The target was a DinB-like domain-containing protein from Paenibacillus, possibly just one domain of it, and the binder was a nanobody (VHH).

Target sequence: MDTTITRNNDEIRRNFELTLERYLQELELMSDAQLSYKPSDIEWSVGQMYQHLIQSAMKMHLANVRLCISADEDSGKKKNQGKTETGEAVFAQTSFPPIRIRVPASPEYTPLQPDGRESIIQGFNEVSDEMRRMELLLEGTTQECTLAHPSFGGLNAEEWFALVEMHYRHHFLQLERLKMAWEERVQR

Starting nanobody: EVQLVESGGGTVQPGGSLRLSCEVSGTNIIPVSMGWDRQAPGKQRELVATIITNGKEIYADSVKGRFAISRDKDKNTVYLEMNNLKPEDTAVYYCDVDYIDKKTKKLTRSWGQGTQVTVSS

Structure prediction before any mutation:
């Protein structure tokens, strides 16, 4: 029992909602200037980090939950490789390495600044709704189909679902760093 | 381009029944699931029921046992049988489809325009 997520999906969804609430509370406390502030040309703003959270969840993580579920029942003996060493460590420890979109850094993977705080709120609400939808869809799945994550290797539907919560929780480190960078800028 | 057309909505007394249907049209798609969401005034859109192409049916707790989802075997039409309707079921009901776009190979979701269901005494 060394590599399997042991939390049930209800617990994961509830923990995600607590994490999301904290991100929304922090957003409410930020000015528009703080939201768009980049500490340097190679770092993201908080707004870009929020866009990354929304896009990774909607376009990759939760999309892959749906794809795994749709393939899983009897066609779902589609074998992918197991997890990488990094993937095994992440799921065993519930800890992530620093996020670089899990892919090579490039302009096409750099999140755009958001249109504004309302677009972020709408995007987070969409992720929250999709998490609840996937929780229901995961009931009774066999967890045999996997889809490859660029850094973690083959993940099944429940692991892609759990990844959303783990990924959101991990970005608190980046959020705190960006808040400190803004505070230092304002003191100048 | 995918189009979804809902029909079968209307006004009914509490305890009544309605059958919604949704015809999905479009080329170059591979359906993955079809379903129904609803949105009551002042509330967020919420899942009602989904049927996956493998036949698995999923229901929101609030409608389980009262609603039944099904689809045409040729995969063009999805139905929602709504029984023992309550005032709380009053909403605009939206058909949705998840599909793989054959050109982009991406999973995509499309929504219909909605059909009104009103349950009032």
């Amino acid at each position: 029992m060394d590599t399997t997520i042991t939390r049930n999906n209800d617990e994961i969804r509830r923990n995600f909602e607590l994490t999301l609430e904290r991100y929304l509370q922090e957003l409410e406390l930020m000015s528009d200037a703080q939201l768009s502030y980049k500490p340097s040309d190679i770092e993201w703003s908080v707004g870009q980090m929020y866009q990354h959270l929304i896009q990774s969840a909607m376009k990759m993580h939760l999309a892959n939950v749906r794809l795994c579920i749709s393939a899983d029942e009897d066609s779902g003996k589609k074998k992918n490789q197991g997890k990488t060493e990094t993937g095994e460590a992440v799921f065993a420890q519930t800890s992530f390495p620093p996020i670089r979109i899990r892919v090579p850094a490039s302009p096409e993977y750099t999140p755009l600044q958001p249109d504004g705080r309302e677009s972020i709120i709408q995007g987070f609400n969409e992720v929250s709704d999709e998490m609840r939808r996937m929780e229901l869809l995961l009931e009774g799945t066999t967890q045999e189909c996997t889809l490859a994550h660029p850094s973690f290797g083959g993940l099944n539907a429940e692991e892609w679902f759990a990844l959303v919560e783990m990924h959101y929780r991990h970005h608190f480190l980046q959020l705190e760093r960006l808040k400190m960078a803004w505070e230092e800028r304002v003191q100048r | 381009e995918v189009q979804l057309v809902e029909s079968g909505g209307g006004t009914v007394q509490p305890g009544g029944s309605l059958r919604l249907s949704c015809e999905v049209s479009g080329t170059n798609i591979i359906p993955v699931s079809m379903g129904w969401d609803r949105q009551a005034p002042g509330k967020q859109r919420e899942l009602v029921a989904t049927i996956i192409t493998n036949g698995k049916e999923i229901y929101a707790d609030s409608v389980k046992g009262r609603f039944a989802i099904s689809r045409d075997k040729d995969k063009n039409t999805v139905y929602l049988e709504m029984n023992n309707l309550k005032p709380e079921d009053t909403a605009v009901y939206y058909c949705d489809v998840d599909y793989i776009d054959k050109k982009t190979k991406k999973l995509t979701r499309s929504w219909g325009q909605g059909t009104q269901v009103t349950v009032s005494s």

The site was mostly helical. One stretch of the target supplied Ala63, Arg66, Leu67, Ile69 and Ser70, another supplied Glu130, Arg133, Leu136 and Leu137, and adjoining loops added Ala71, Glu139, Gly140 and Thr141. Numbering is sequential along each chain and follows no antibody scheme. Every structure and outcome here was predicted by computer, and none was measured.

In the starting nanobody, Val32 of CDR1 rested against target Ser70. In CDR2, Ile52 and Ile58 met target Leu137, with Ile58 also covering Leu136, while Lys56 hydrogen-bonded to the target backbone. Framework residues Asp37 and Leu47 engaged target Arg133. From CDR3, Asp98 and Arg109 formed salt bridges with target Arg66 and Glu130 respectively, and Ile100 and Leu107 lay against target Leu67. Each candidate was made from the reference, meaning the best design so far, and compared with it.

The first candidate carried R109E in CDR3, and the modelled interface deteriorated. Binder Arg109 had sat near the target's positive Arg66 and Arg133, but it had also paired with Glu130. Reversing its charge could have turned that attraction into repulsion, although the candidate could not be placed reliably enough to tell. The starting design remained the reference.

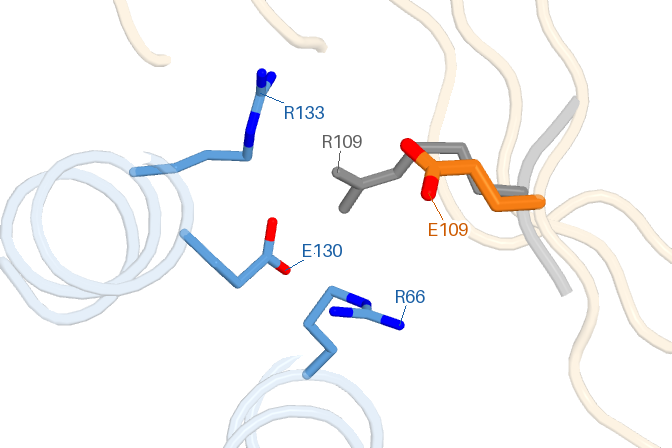
R109E is laid onto the earlier design's pose, with the old side chain gray, the new one orange, and target Arg66, Glu130 and Arg133 blue. Each close-up shows one of several predicted models, with close polar atoms joined by dashes; some don't hold up in repeat predictions, and the text doesn't count them.

With S33M/D96L, the modelled interface improved greatly. Neither Ser33 in CDR1 nor Asp96 in CDR3 had made a lasting target contact. Met33 now reached target Arg66 and Leu137, while Leu96 just brushed Arg133. Binder Thr50 also settled against target Leu137, and binder Arg109 against Arg133. Methionine's long, flexible side chain plausibly filled space that serine had left open, but the two mutations cannot be credited separately. Both were carried forward.

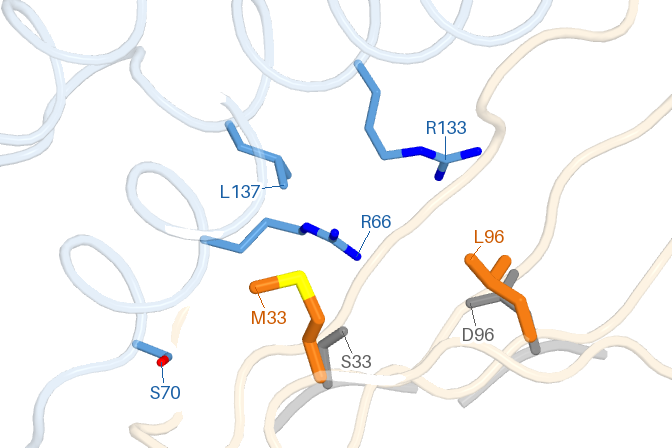
S33M/D96L is shown with target Arg66, Ser70, Arg133 and Leu137.

V32L, in CDR1, improved the modelled interface and joined the reference. Leucine lay against target Ser70 as valine had, while binder Leu107 lost its contact with target Leu67. The longer side chain may have fitted the surface more snugly, but the contacts do not explain the gain.

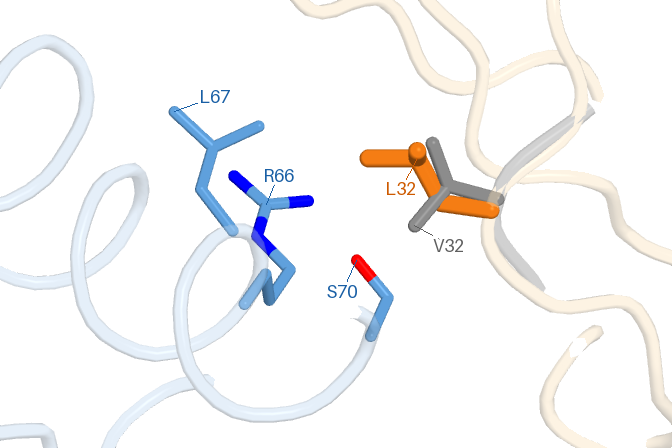
V32L is shown with target Arg66, Leu67 and Ser70.

Next came N54L in CDR2, with which the modelled interface deteriorated. In the reference, Asn54 hydrogen-bonded to the backbone of target Ile69. Leucine, whose side chain cannot make such a bond, only grazed Ile69 and Ala71. The bond from binder Lys56 to target Thr141 disappeared too, along with some CDR2 packing, and new contacts between framework Gln44 and target Asn125 apparently did not compensate.

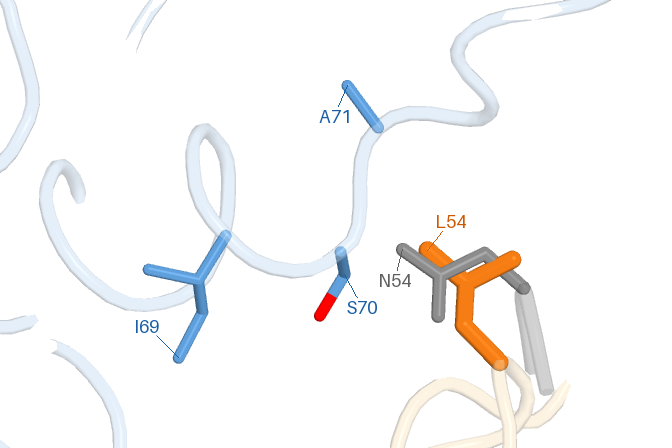
N54L is shown with target Ile69, Ser70 and Ala71.

The pair L32N/I52T made the modelled interface deteriorate sharply. Binder Asn32 gained a hydrogen bond to target Ser70 in place of leucine's packing. In CDR2, Ile52 had leaned on target Ile69 and Ser70, whereas the smaller threonine made only glancing contact with Leu137, which binder Thr50 no longer covered. Lost nonpolar contact probably outweighed the new bond, though either mutation could have been responsible.

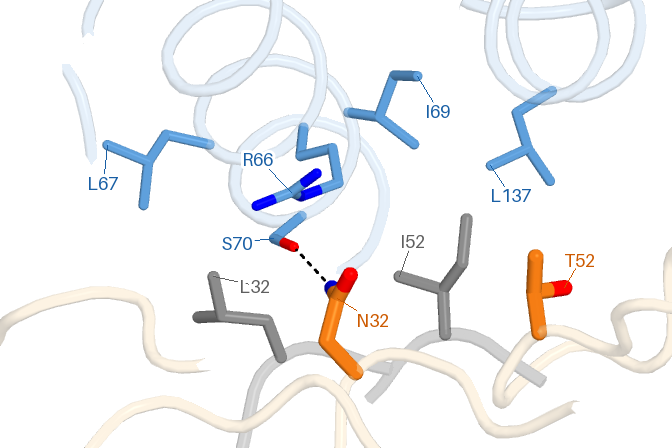
L32N/I52T is shown with target Arg66, Leu67, Ile69, Ser70 and Leu137.

Under M33D/I58L, the modelled interface deteriorated severely. Binder Asp33 formed a salt bridge with target Arg66 and a hydrogen bond with Ser70, but gave up methionine's contact with Leu137. Binder Leu58 kept target Leu137 and lost Leu136, and the bond from Lys56 to target Thr141 broke. A charged group must shed water to enter an interface, so the new polar contacts may not have repaid that cost and the lost packing.

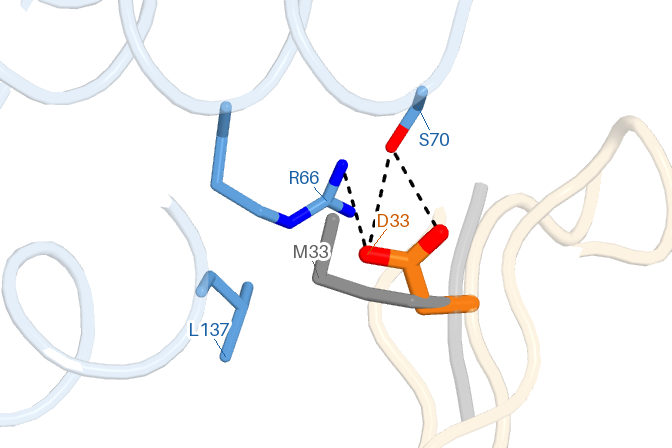
M33D is shown with target Arg66, Ser70 and Leu137.

K105G, in CDR3, left the modelled interface essentially unchanged. Neither lysine nor glycine made sustained contact with the target, which fits a side chain with little role in recognition. The reference kept Lys105.

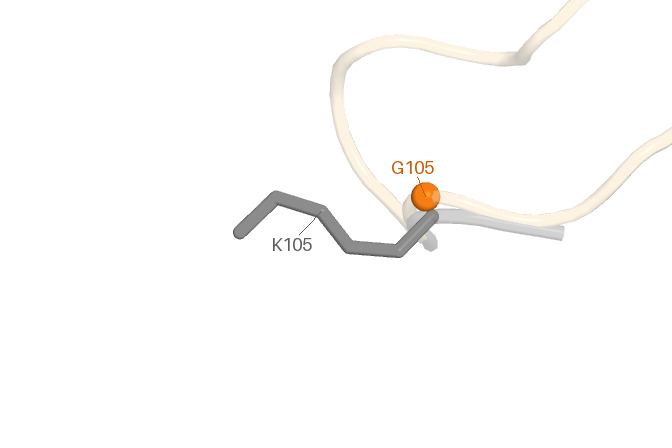
K105G is shown, with no target residue close enough to be drawn.

When N54I was tried, the modelled interface deteriorated. Isoleucine skimmed target Ile69, Ser70, Ala71, Asp72 and Gln143 without replacing asparagine's bond to the Ile69 backbone. Binder Met33 and Thr50 gained contacts with target Arg133, but Ile52 shifted from target Ile69 to Leu137, and Lys56 let go of target Thr141. Leucine and isoleucine had now fared alike, suggesting that the asparagine's hydrogen bond helped hold CDR2 in position.

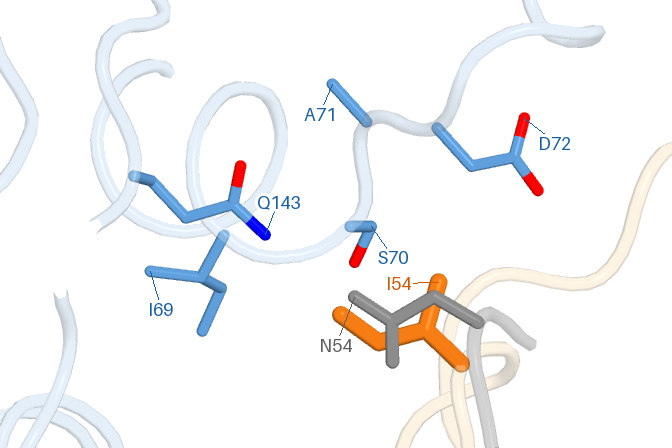
N54I is shown with target Ile69, Ser70, Ala71, Asp72 and Gln143.

L32N/N54M brought a large deterioration of the modelled interface. It removed both the leucine beside target Ser70 and the amide that bonded to target Ile69. No dependable arrangement of the complex emerged, so the new contacts are unknown, and the cost of either loss can only be inferred.

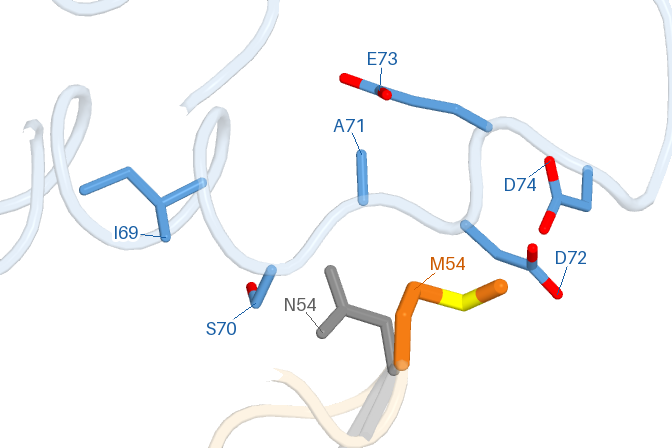
N54M is laid onto the earlier design's pose beside target Ile69, Ser70, Ala71, Asp72, Glu73 and Asp74.

The next candidate combined Y59M/L96D, and the modelled interface deteriorated. In CDR2, Met59 touched target Leu136 as lightly as tyrosine had. Binder Asp96 turned leucine's faint contact with target Arg133 into a salt bridge, and framework Gln44 gained hydrogen bonds to target Ser128 and Asp129. These added contacts do not account for the decline. One possibility is that a partly buried aspartate was costly where binder Asp37 already paired with the same arginine.

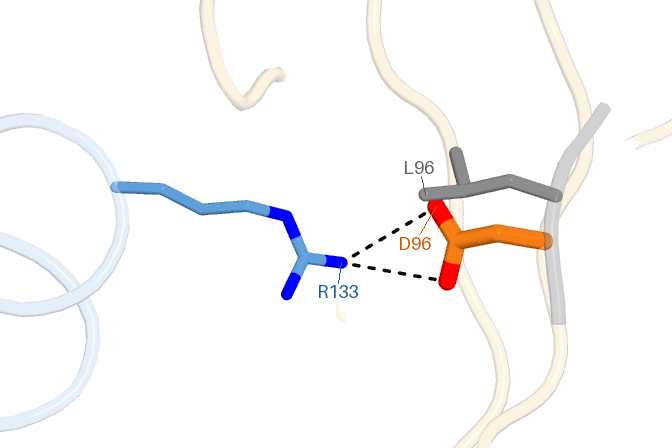
L96D is shown with target Arg133.

With T50Y/D98E, the modelled interface deteriorated markedly. In CDR2, Tyr50 hydrogen-bonded to target Arg133 instead of resting on Leu137. In CDR3, Glu98 kept the salt bridge to target Arg66 and also pressed against that residue, while binder Met33 and Leu107 lost their hold on it, Leu107 picking up target Leu67. Both replacements were larger and may have crowded their neighbours, but neither was tested alone.

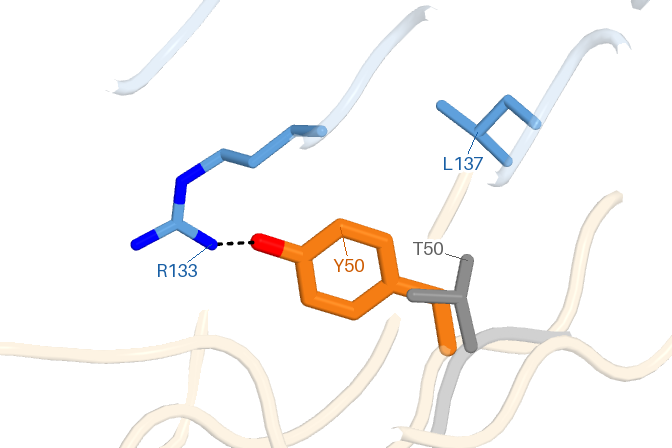
T50Y is shown with target Arg133 and Leu137.

Y59I/R109Q caused the modelled interface to deteriorate. Binder Ile59 lost tyrosine's slight contact with target Leu136, and Gln109 merely grazed target Arg66, Glu130 and Arg133. Framework Gln44 gained hydrogen bonds, but binder Met33, Ile52 and Lys56 lost contacts. Taken with R109E, this suggests that the salt bridge to target Glu130 was worth the nearby repulsion, although the mutation at position 59 may have contributed.

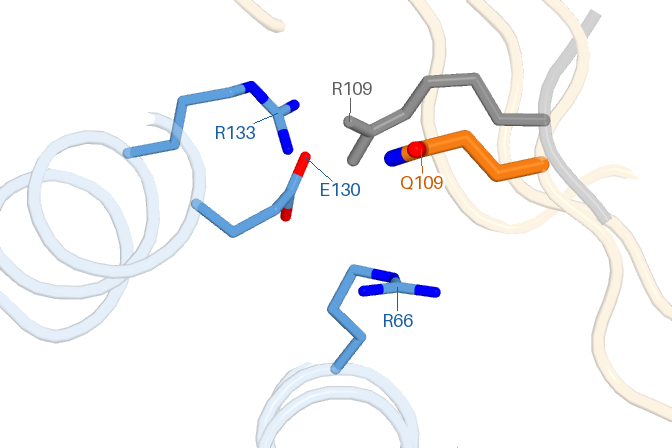
R109Q is shown with target Arg66, Glu130 and Arg133.

After I58G in CDR2, the modelled interface deteriorated greatly. Isoleucine had spanned target Leu136 and Leu137, whereas glycine, with no side chain, scarcely reached Leu137. Binder Ile52 and Lys56 moved onto that leucine, and Lys56 lost its bond to target Thr141. As a lone mutation, this gave good reason to infer that the leucine pair needed a substantial hydrophobic partner.

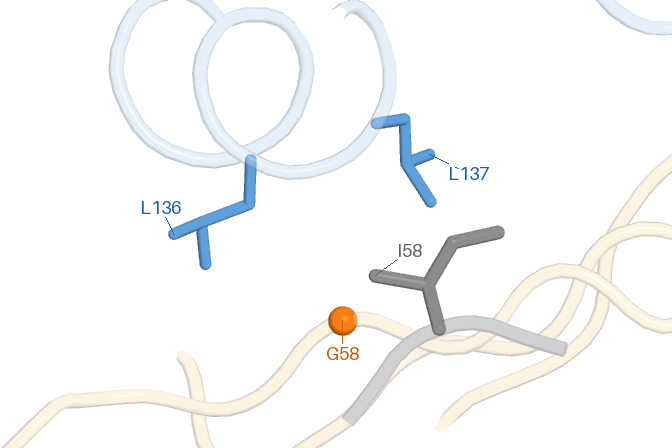
I58G is shown with target Leu136 and Leu137.

K105G/L107V, both in CDR3, improved the modelled interface and became the reference. Gly105 still had no regular contact with the target. Leu107 had lain against target Ala63 and Arg66, while valine sat against Ala63 and Leu67. Binder Leu32 and Ile100 also closed onto Leu67, and Leu32 gained a backbone hydrogen bond with target Ser70. Since K105G alone had been neutral, L107V was the likelier cause, perhaps because a shorter side chain let the loops approach more closely. Help from the glycine cannot be excluded.

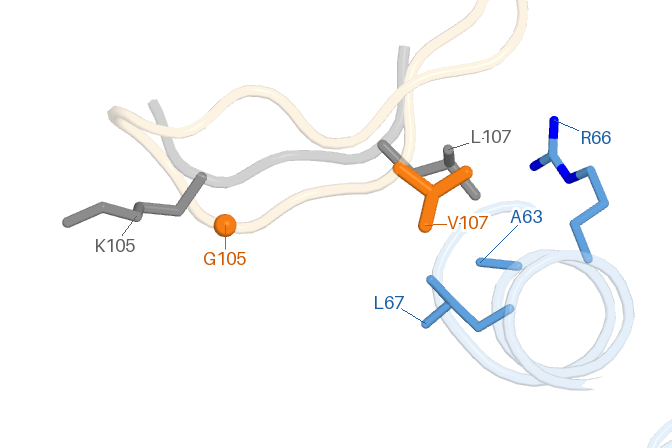
K105G/L107V is shown with target Ala63, Arg66 and Leu67.

With T53L/I58G, both in CDR2, the modelled interface deteriorated steeply. Thr53 had lightly touched target Ser70, and leucine found no stable partner. Gly58 again lost target Leu136 and hardly reached Leu137. Binder Met33 and Asn54 lost their contacts with target Ile69, as did Lys56 with target Thr141. I58G alone had done comparable harm, so little can be concluded about T53L.

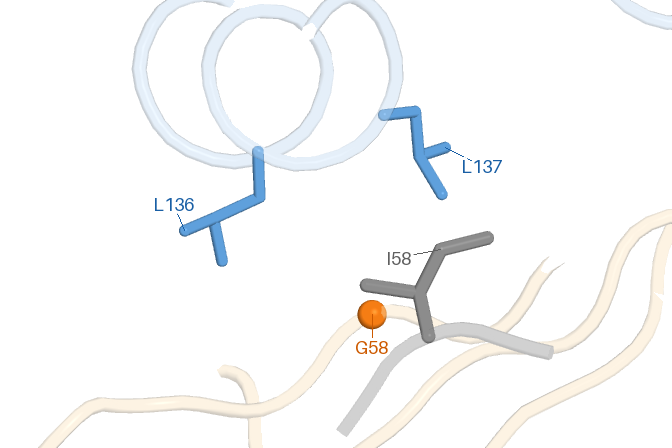
I58G from this pair is shown with target Leu136 and Leu137.

The best design overall carried V32L/S33M/D96L/K105G/L107V. Its modelled interface was greatly improved over the start and was predicted with confidence.

Final nanobody: EVQLVESGGGTVQPGGSLRLSCEVSGTNIIPLMMGWDRQAPGKQRELVATIITNGKEIYADSVKGRFAISRDKDKNTVYLEMNNLKPEDTAVYYCLVDYIDKKTGKVTRSWGQGTQVTVSS

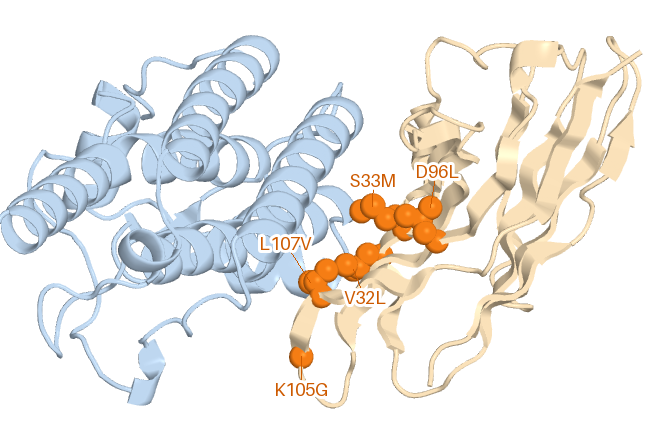
The whole final complex is shown with the target pale blue, the binder pale orange, and the side chains that differ from the start as orange spheres.

For this target, the predictions favored well-fitted hydrophobic side chains over both helical stretches. Binder Leu32, Ile100 and a compact Val107 gathered around target Leu67, Met33 reached target Arg66 and Ile69, and Ile52 met target Ser70. Binder Leu47, Thr50 and Ile58 covered target Leu136 and Leu137, with the clearest evidence for Ile58. Leucine at binder position 96 was present in every improved design, though never tested alone, while position 105 tolerated lysine or glycine.

The predictions also favored keeping particular polar contacts: binder Asn54 to the backbone of target Ile69, and Arg109 to target Glu130. The best model further linked binder Lys56 to target Glu139 and Thr141, Asp37 to target Arg133, and Asp98 to target Arg66. The models argued against hydrophobic replacements at binder position 54, glycine at 58 and glutamate at 109. With less certainty, because the mutations came in pairs, they disfavored polar replacements at 32, 33 and 52, extra bulk at 50 and 98, and glutamine at 109. New hydrogen bonds or salt bridges gained at the expense of existing packing repeatedly accompanied a poorer modelled interface.